# Mutations at the interface of a minibinder and a Prolixibacter guanylyltransferase

The binder covered a surface of loops, helices and strands on a probable molybdenum cofactor guanylyltransferase from Prolixibacter, where hydrophobic side chains lay among charged ones.

Target sequence: MNQVKALDLGGIVLSGGKSTRMGQDKGFVLFDDKPLVQYAIDLLEKFTPDIIISANHEEYKKLGYPVVEDKFTDCGPVAGLYSSLKASSHDWNLILSCDVPLVNEEVLTLLLDQRRGKGAVPVHEGKLEPLVALYHRDLYKVFEKSIKNGNFQLRGIIKQAEIHLVSFDDLMTQNPRLFDNFNTPGDLKR

Starting binder, 64 residues: QRFSPEEKRRYLRFAERMFEEILKGRATRYQLATLIAAAERVAGDPELRRAFEELIEKYERRLR

Co-folded model of the target and the binder:
């Protein structure tokens, strides 16, 4: 206990994207009677009291957390990462998309264990998961440069910036649904 | 730093949750590390600092 150093850690929920067919933002779609955004908040709150919601819909302001909107429109998820990392008051930030409600503590713990350079990003069988990651705040400069150069391809940006890629193959063997995306109502069935 | 009522509730809820994990022997080193950082951040807010001190005393009694 006396050997434990303080960790300057924030959390960022990425709750952006197209509204549902009925005009509700996807983060408020229910899975097991709980909004998708609340799954991400509840998980991050196990690690930090400081959470920012990256979203472009006013409804998120009702949740009682700071909401950061995209500065760069129509630039994909890298825009939300840029804006929220720039706004963060923490050196290190756990990033969690609300689209992956089955992500758990073990995922975030492994990312923290593998903290290196400017971040840690899961890779499993060659697929990167850049929206479930650990990023240093300073990556906002890299994302800004890429956006201004017209490059919005987040997986490419992560590889080009040489961010540490962490194998999640073993965890995926034990829990193959860990990174399942919930993009439609049918996807929310357990 | 000035803390909103919502922020104060989140900080206290976080601290209480981390102390319960410590009592159960389940706190990770990262939960401890962020709890320490939270305590440092609240030190400049007298109301929240006092609430943290009261919570620490409660936790210490439970450990004996």
């Amino acid at each position: 206990m006396n050997q434990v150093k303080a960790l300057d850690l924030g959390g960022i929920v990425l709750s952006g994207g197209k509204s549902t067919r009925m005009g509700q933002d996807k983060g408020f779609v229910l899975f097991d009677d709980k909004p998708l955004v609340q799954y991400a908040i509840d998980l991050l709150e196990k690690f930090t009291p400081d959470i920012i919601i990256s979203a472009n819909h006013e409804e998120y302001k009702k949740l009682g957390y700071p909401v950061v909107e995209d500065k760069f429109t129509d630039c994909g998820p890298v825009a939300g990462l840029y804006s929220s990392l720039k706004a963060s008051s923490h050196d290190w930030n756990l990033i969690l998309s609300c689209d992956v409600p089955l992500v758990n503590e073990e995922v975030l713990t492994l990312l923290l264990d593998q903290r290196r350079g400017k971040g840690a990003v899961p890779v499993h069988e060659g697929k990167l998961e850049p929206l479930v990651a650990l990023y240093h705040r300073d990556l906002y400069k890299v994302f800004e440069k890429s956006i201004k150069n017209g490059n919005f391809q987040l997986r490419g940006i992560i590889k080009q910036a040489e961010i540490h890629l962490v194998s999640f193959d073993d965890l995926m063997t034990q829990n193959p649904r860990l990174f399942d995306n919930f993009n439609t109502p049918g996807d929310l069935k357990r | 730093q000035r803390f909103s009522p919502e922020e104060k509730r989140r900080y206290l809820r976080f601290a209480e949750r981390m102390f319960e994990e410590i009592l159960k022997g389940r706190a990770t080193r990262y939960q401890l590390a962020t709890l320490i950082a939270a305590a440092e951040r609240v030190a400049g807010d007298p109301e929240l600092r006092r609430a943290f001190e009261e919570l620490i005393e409660k936790y210490e009694r439970r450990l004996r």

Every structure and binding outcome here came from prediction, not measurement. Each mutant was made from the best design so far, called the parent, and compared with it.

## Around target Pro49 and Asp50

The first mutant combined Tyr11→Phe and Arg13→Lys in binder helix 1 with Glu40→Asp and Arg41→Ile in helix 2. Tyr11 had hydrogen-bonded to target Asp50, Arg13 and Arg41 had formed salt bridges with target Glu45 and Asp50 respectively, and Glu40 had grazed target Ala6. Set against the parent, its predicted binding was far inferior. No reliable pose emerged, possibly because Asp50 lost its polar partners.

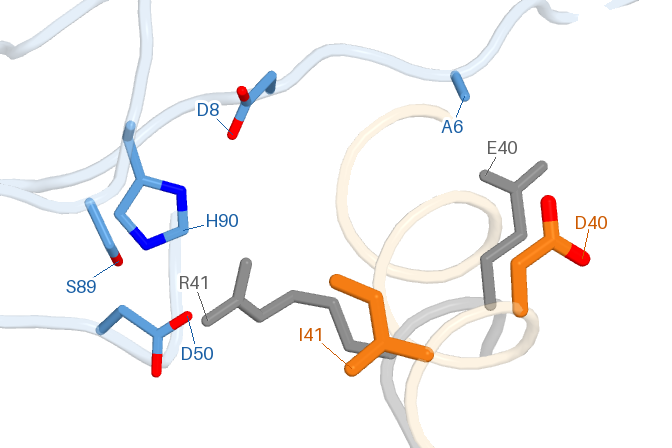
Arg41→Ile and Glu40→Asp, with old side chains gray, new ones orange, and target Ala6, Asp50 and His90 blue. The close-ups each come from a single predicted structure, whose polar contacts are dashed; a bond that most other predictions lack is treated as absent in the text.

Phe14→Leu, Met18→Ile and Arg41→Gln replaced a ring lying against target Phe47, Thr48 and Pro49, a methionine brushing target Lys46, and the arginine paired with target Asp50. The complex was predicted to be far looser than the parent's. Its geometry was uncertain, but a smaller hydrophobic group and a lost charge were plausible causes.

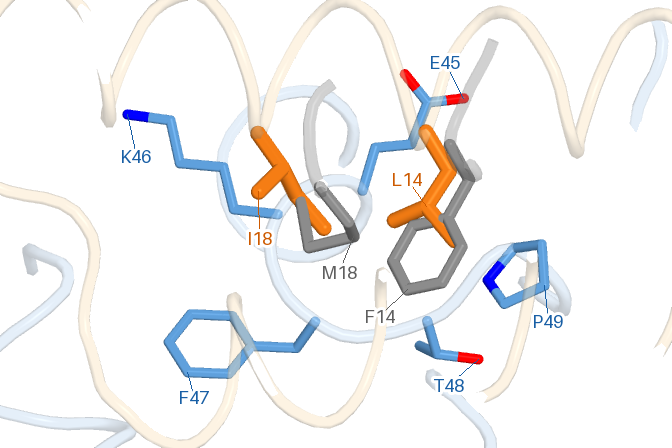
Phe14→Leu and Met18→Ile beside target Glu45 through Pro49.

Tyr11→Asn, Ala33→Lys, Ala37→Val and Glu40→Pro came next. Tyr11 had rested on target Pro49 and Asp50, Ala33 had bonded backbone to backbone with target Leu7, and the others had skimmed target Ala6. These mutations greatly weakened predicted binding. The binder could not be placed reliably; proline may have distorted helix 2, or lysine crowded the target loop.

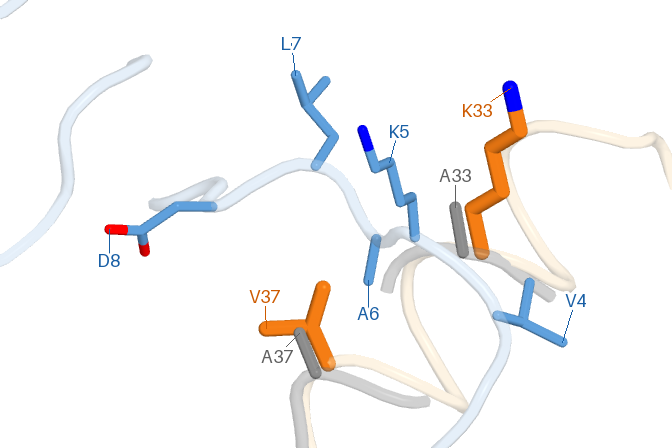
Ala37→Val and Ala33→Lys along target Val4 through Asp8.

Gln1→Ser, Phe14→Trp and Thr34→Val changed the free terminus, the ring on target Phe47 through Pro49, and a helix 2 threonine that touched target Leu7 and Leu9 and bonded to the Phe47 backbone. Next to the parent, this mutant was predicted to bind better, and it became the new parent. Trp14 kept the packing and added a hydrogen bond to the backbone of target Glu45, while Val34 lay against target Leu7, Leu9 and Thr48. Together these may have outweighed the loss of the threonine's bond and the binder's Arg13 salt bridge.

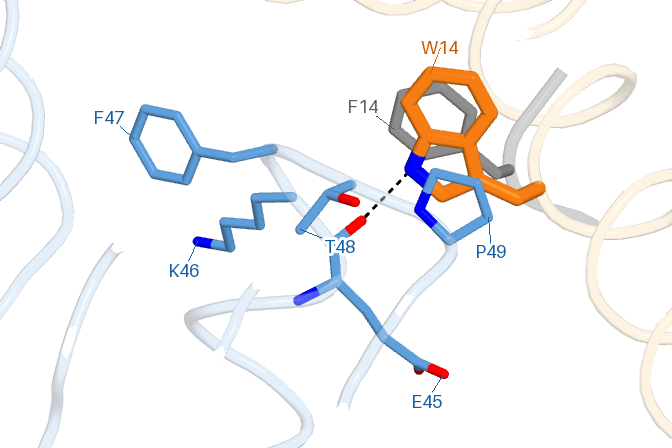
Phe14→Trp beside target Glu45 through Pro49.

## From target Asp113 to the Phe47 patch

Tyr30→Trp, Gln31→Glu, Ile36→Val and Arg41→Leu all lay in helix 2. Tyr30 had hydrogen-bonded to target Asp113 and Gln31 to the backbone of target Lys46; Ile36 had covered target Val4 and Ala6, and Arg41 had bridged target Asp8 and Asp50. With these mutations, contact with the target was expected to weaken sharply. Trp30 packed without hydrogen bonds, Leu41 disengaged, and Glu31 sat near target Glu105, suggesting that repulsion compounded the lost polar contacts.

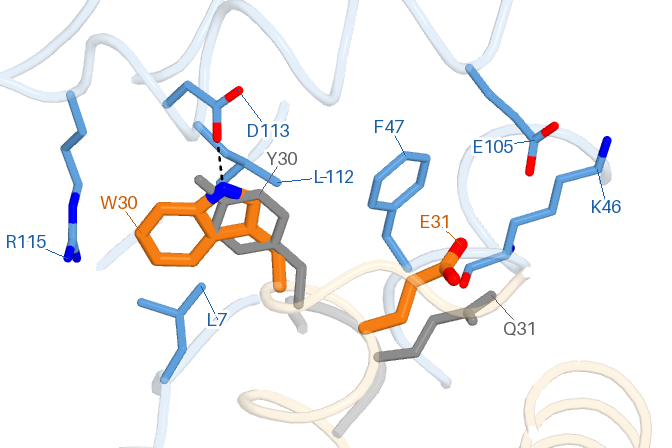
Tyr30→Trp and Gln31→Glu with target Lys46, Glu105, Leu112 and Asp113.

Tyr11→Phe, Ala37→Met and Arg41→Met altered the partners of target Asp50 and an alanine bordering target Ala6 through Asp8. Predicted affinity fell steeply. No dependable pose was found. As in the first mutant, nonpolar replacements probably left the aspartate's carboxylate unsatisfied.

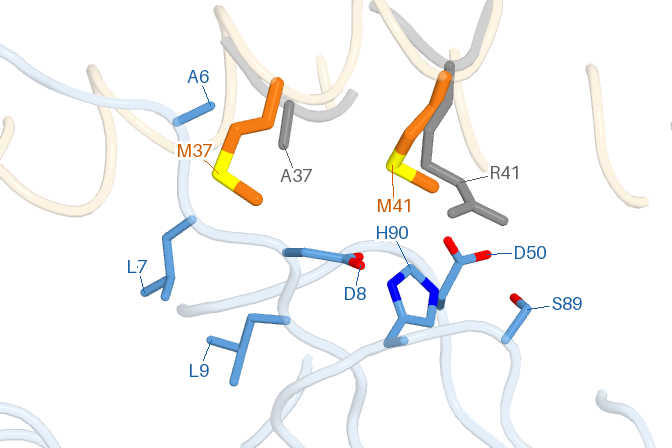
Arg41→Met and Ala37→Met, laid onto the parent's pose, near target Asp8, Asp50 and His90.

In helix 1, Glu6→Pro, Trp14→Leu and Arg17→Met replaced the indole on target Phe47 through Pro49 and light contacts with target Gly64 and Glu45. Compared with the parent, computed binding proved far inferior. Leu14 reached the same patch without the hydrogen bond, and binder Tyr30 and Gln31 lost theirs too. Leucine may have filled the site poorly, though proline could also have disturbed the helix.

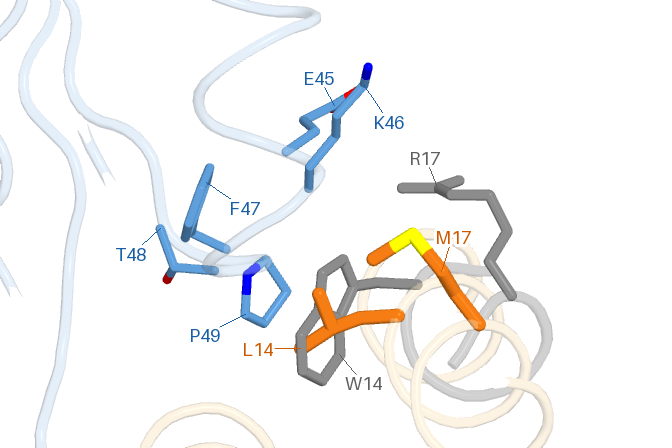
Trp14→Leu and Arg17→Met beside target Glu45 through Pro49.

## Along the target's N-terminal loop

Tyr30→Arg, Ala33→Leu, Ile36→His and Glu40→Gln changed the tyrosine on target Thr109, Leu112 and Asp113, along with residues facing target Val4, Ala6 and Leu7. The modelled complex was likely much looser than the parent's. Arg30 paired with target Asp113, but binder Arg29 lost its own bridge there, so the new charge perhaps only displaced an existing one. Leu33 retained the backbone bond, while His36 no longer reached target Val4.

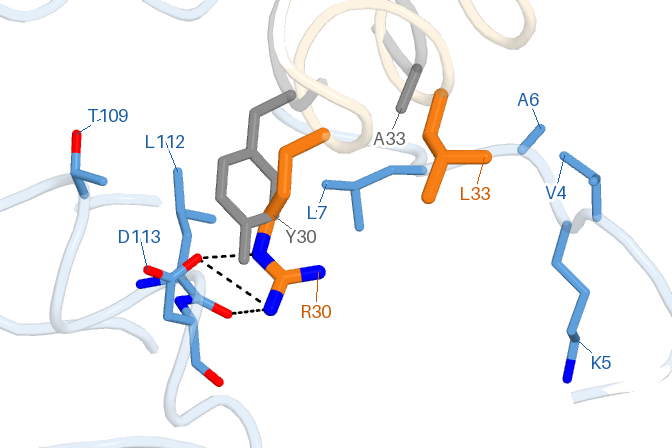
Tyr30→Arg and Ala33→Leu with target Leu7, Leu112 and Asp113.

Gln31→Arg, Ala33→Ser and Ala37→Val replaced the glutamine bonded to target Lys46 and the alanines facing target Leu7. They weakened predicted binding greatly. Arg31 nevertheless bridged to target Glu105, Ser33 bonded to the backbone of target Lys5, and Val37 nestled against the loop. The hydrogen bonding of binder Trp14 and Tyr30 shifted, but the contacts did not clearly explain so large a decline.

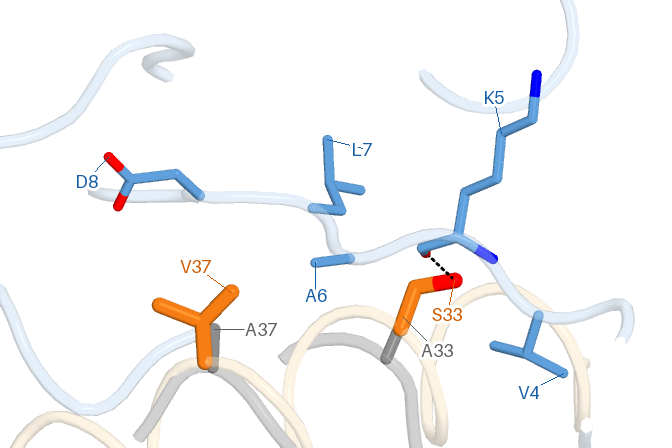
Ala33→Ser and Ala37→Val along target Val4 through Asp8.

Arg10→Lys, Gln31→Met, Ala33→Val and Glu40→Phe followed. The first three positions had bonded to the target backbone at Gly64, Lys46 and Leu7, and the fourth had grazed target Ala6. This mutant was predicted to bind far worse than the parent. Lys10 turned to target Asp50, Met31 made no lasting contact, and Val33 lost the backbone bond. Binder Val34 also left target Leu7 and Leu9, suggesting that helix 2 had become unseated.

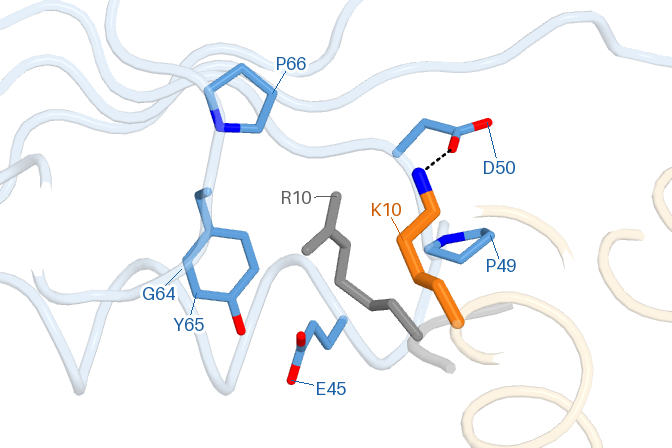
Arg10→Lys among target Asp50, Gly64 and Tyr65.

## Across target Leu7, Asp50 and Gly64

Arg10→Lys, Tyr11→Glu, Ala33→Phe and Arg41→Met altered residues that had held target Gly64, Tyr65, Asp50 and Leu7. Once they were applied, association was expected to weaken severely. The pose was unresolved; a carboxylate near target Asp50, with the arginine gone, may have been repelled.

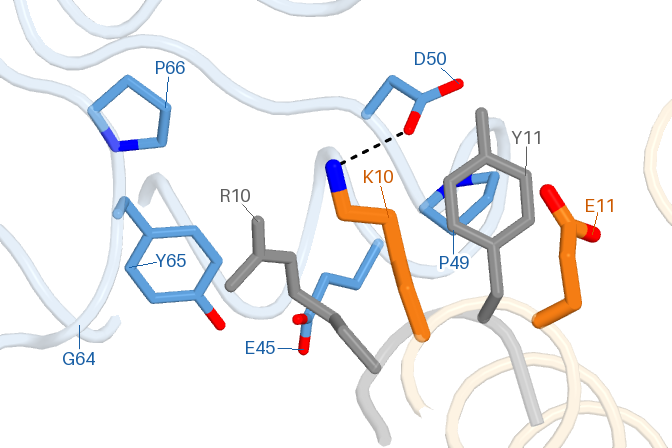
Arg10→Lys and Tyr11→Glu with target Pro49, Asp50, Gly64 and Tyr65.

Tyr11→Met, Arg17→Tyr, Val34→Gln and Arg41→His replaced the partners of target Asp50, an arginine near target Glu45, and the valine on target Leu7 and Leu9. Computed affinity dropped sharply. No trustworthy pose resulted. Placing a polar amide among leucines may have added to the cost of abandoning the aspartate.

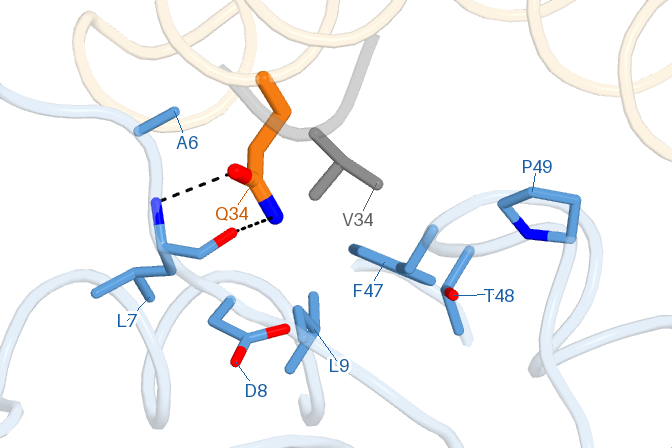
Val34→Gln near target Leu7, Leu9 and Thr48.

Arg10→Val, Tyr30→Leu, Ala37→Tyr and Glu40→Tyr changed the residues bonded to target Gly64 and Asp113, plus light contacts around target Ala6. Set against the parent, modelled binding was far poorer. Both new tyrosines lay on the loop, and Tyr37 bonded to target Asp8, but Leu30 touched only target Leu112. The added packing apparently did not repay the hydrogen bonds lost at binder positions 10, 30 and 31.

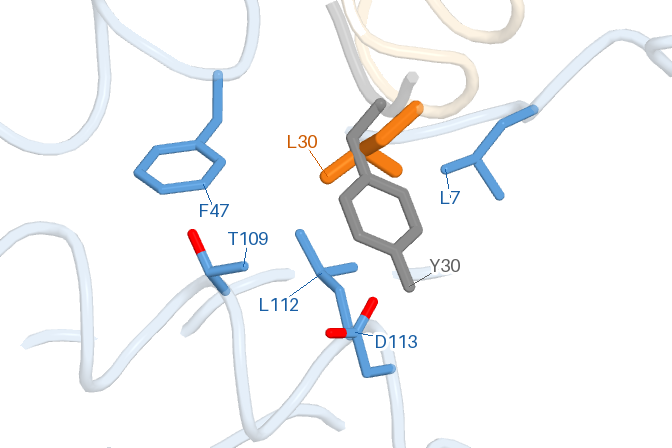
Tyr30→Leu beside target Thr109, Leu112 and Asp113.

Tyr11→Phe, Arg29→Lys, Gln31→Met and Arg41→Asp replaced polar partners of target Asp50, Asp113, Lys46 and Asp8. The predicted complex was looser than the parent's. The binder adopted a different pose, with Phe11 on target Ala6 and Leu7 and Asp41 paired with target Arg115. The charge reversal may have driven it from the acidic patch.

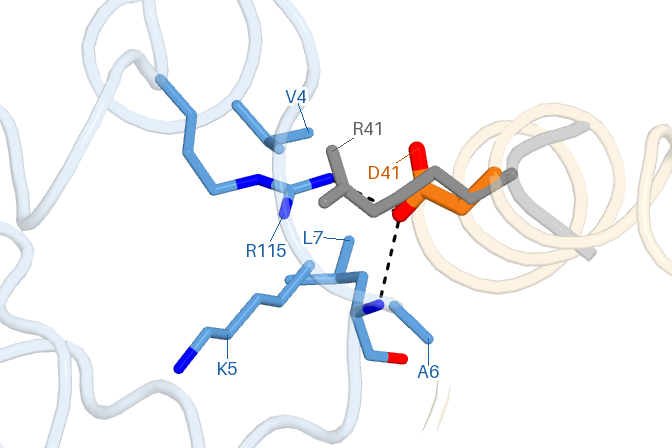
Arg41→Asp, with the parent laid onto the mutant's pose, near target Ala6, Leu7 and Arg115.

Glu6→Arg, Lys24→Ala, Ala37→Asn and Ala38→Leu spanned both helices. Glu6 had brushed target Gly64 and Ala37 the N-terminal loop, while the others had made no stable contact. The mutations improved predicted binding and were kept. Arg6 settled against target Gly64, Asn37 packed against target Leu7 and Asp8, and Leu38 just reached target Pro49. Binder Arg41 released target Asp8, Ser89 and His90 but held Asp50. Fuller packing was a plausible cause, although no mutation was tested alone.

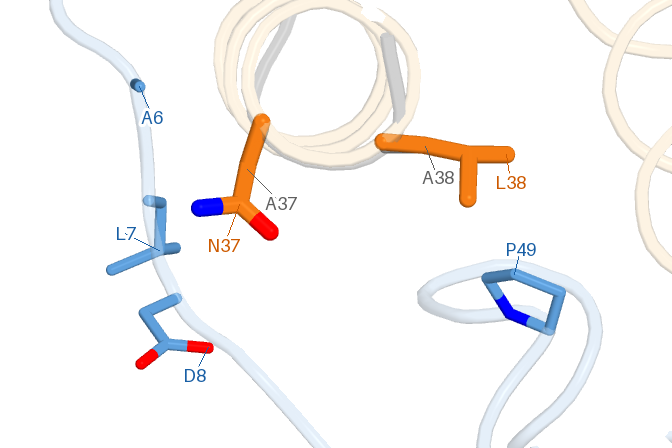
Ala37→Asn and Ala38→Leu with target Leu7, Asp8 and Pro49.

## The whole interface

The best predicted design carried Gln1→Ser, Glu6→Arg, Phe14→Trp, Lys24→Ala, Thr34→Val, Ala37→Asn and Ala38→Leu, and its interface was modelled with confidence.

Final sequence: SRFSPREKRRYLRWAERMFEEILAGRATRYQLAVLINLAERVAGDPELRRAFEELIEKYERRLR

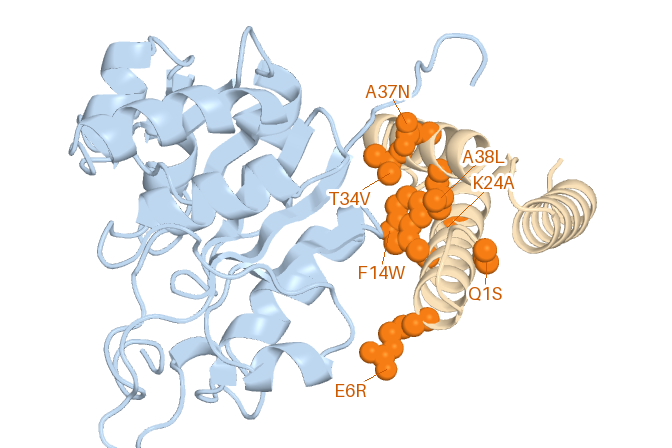
The final complex, with the target pale blue, the binder pale orange, and side chains differing from the start as orange spheres.

Because mutations came in groups, preferences at single positions remained inferences. The predictions favored a hydrophobic center, with binder Trp14 on target Phe47 through Pro49, Val34 on target Leu7 and Leu9, and a small Ala33 where the backbones met. Around it they favored polar partners: Tyr11 and Arg41 for target Asp50, Arg29 and Tyr30 for target Asp113, and Arg10 and Gln31 for the target backbone. Arg6 and Asn37 added packing where contact had been slight.

The predictions disfavored every mutant that replaced one of those polar partners, enlarged Ala33, put leucine at position 14 or introduced proline into a helix, even when new contacts formed elsewhere.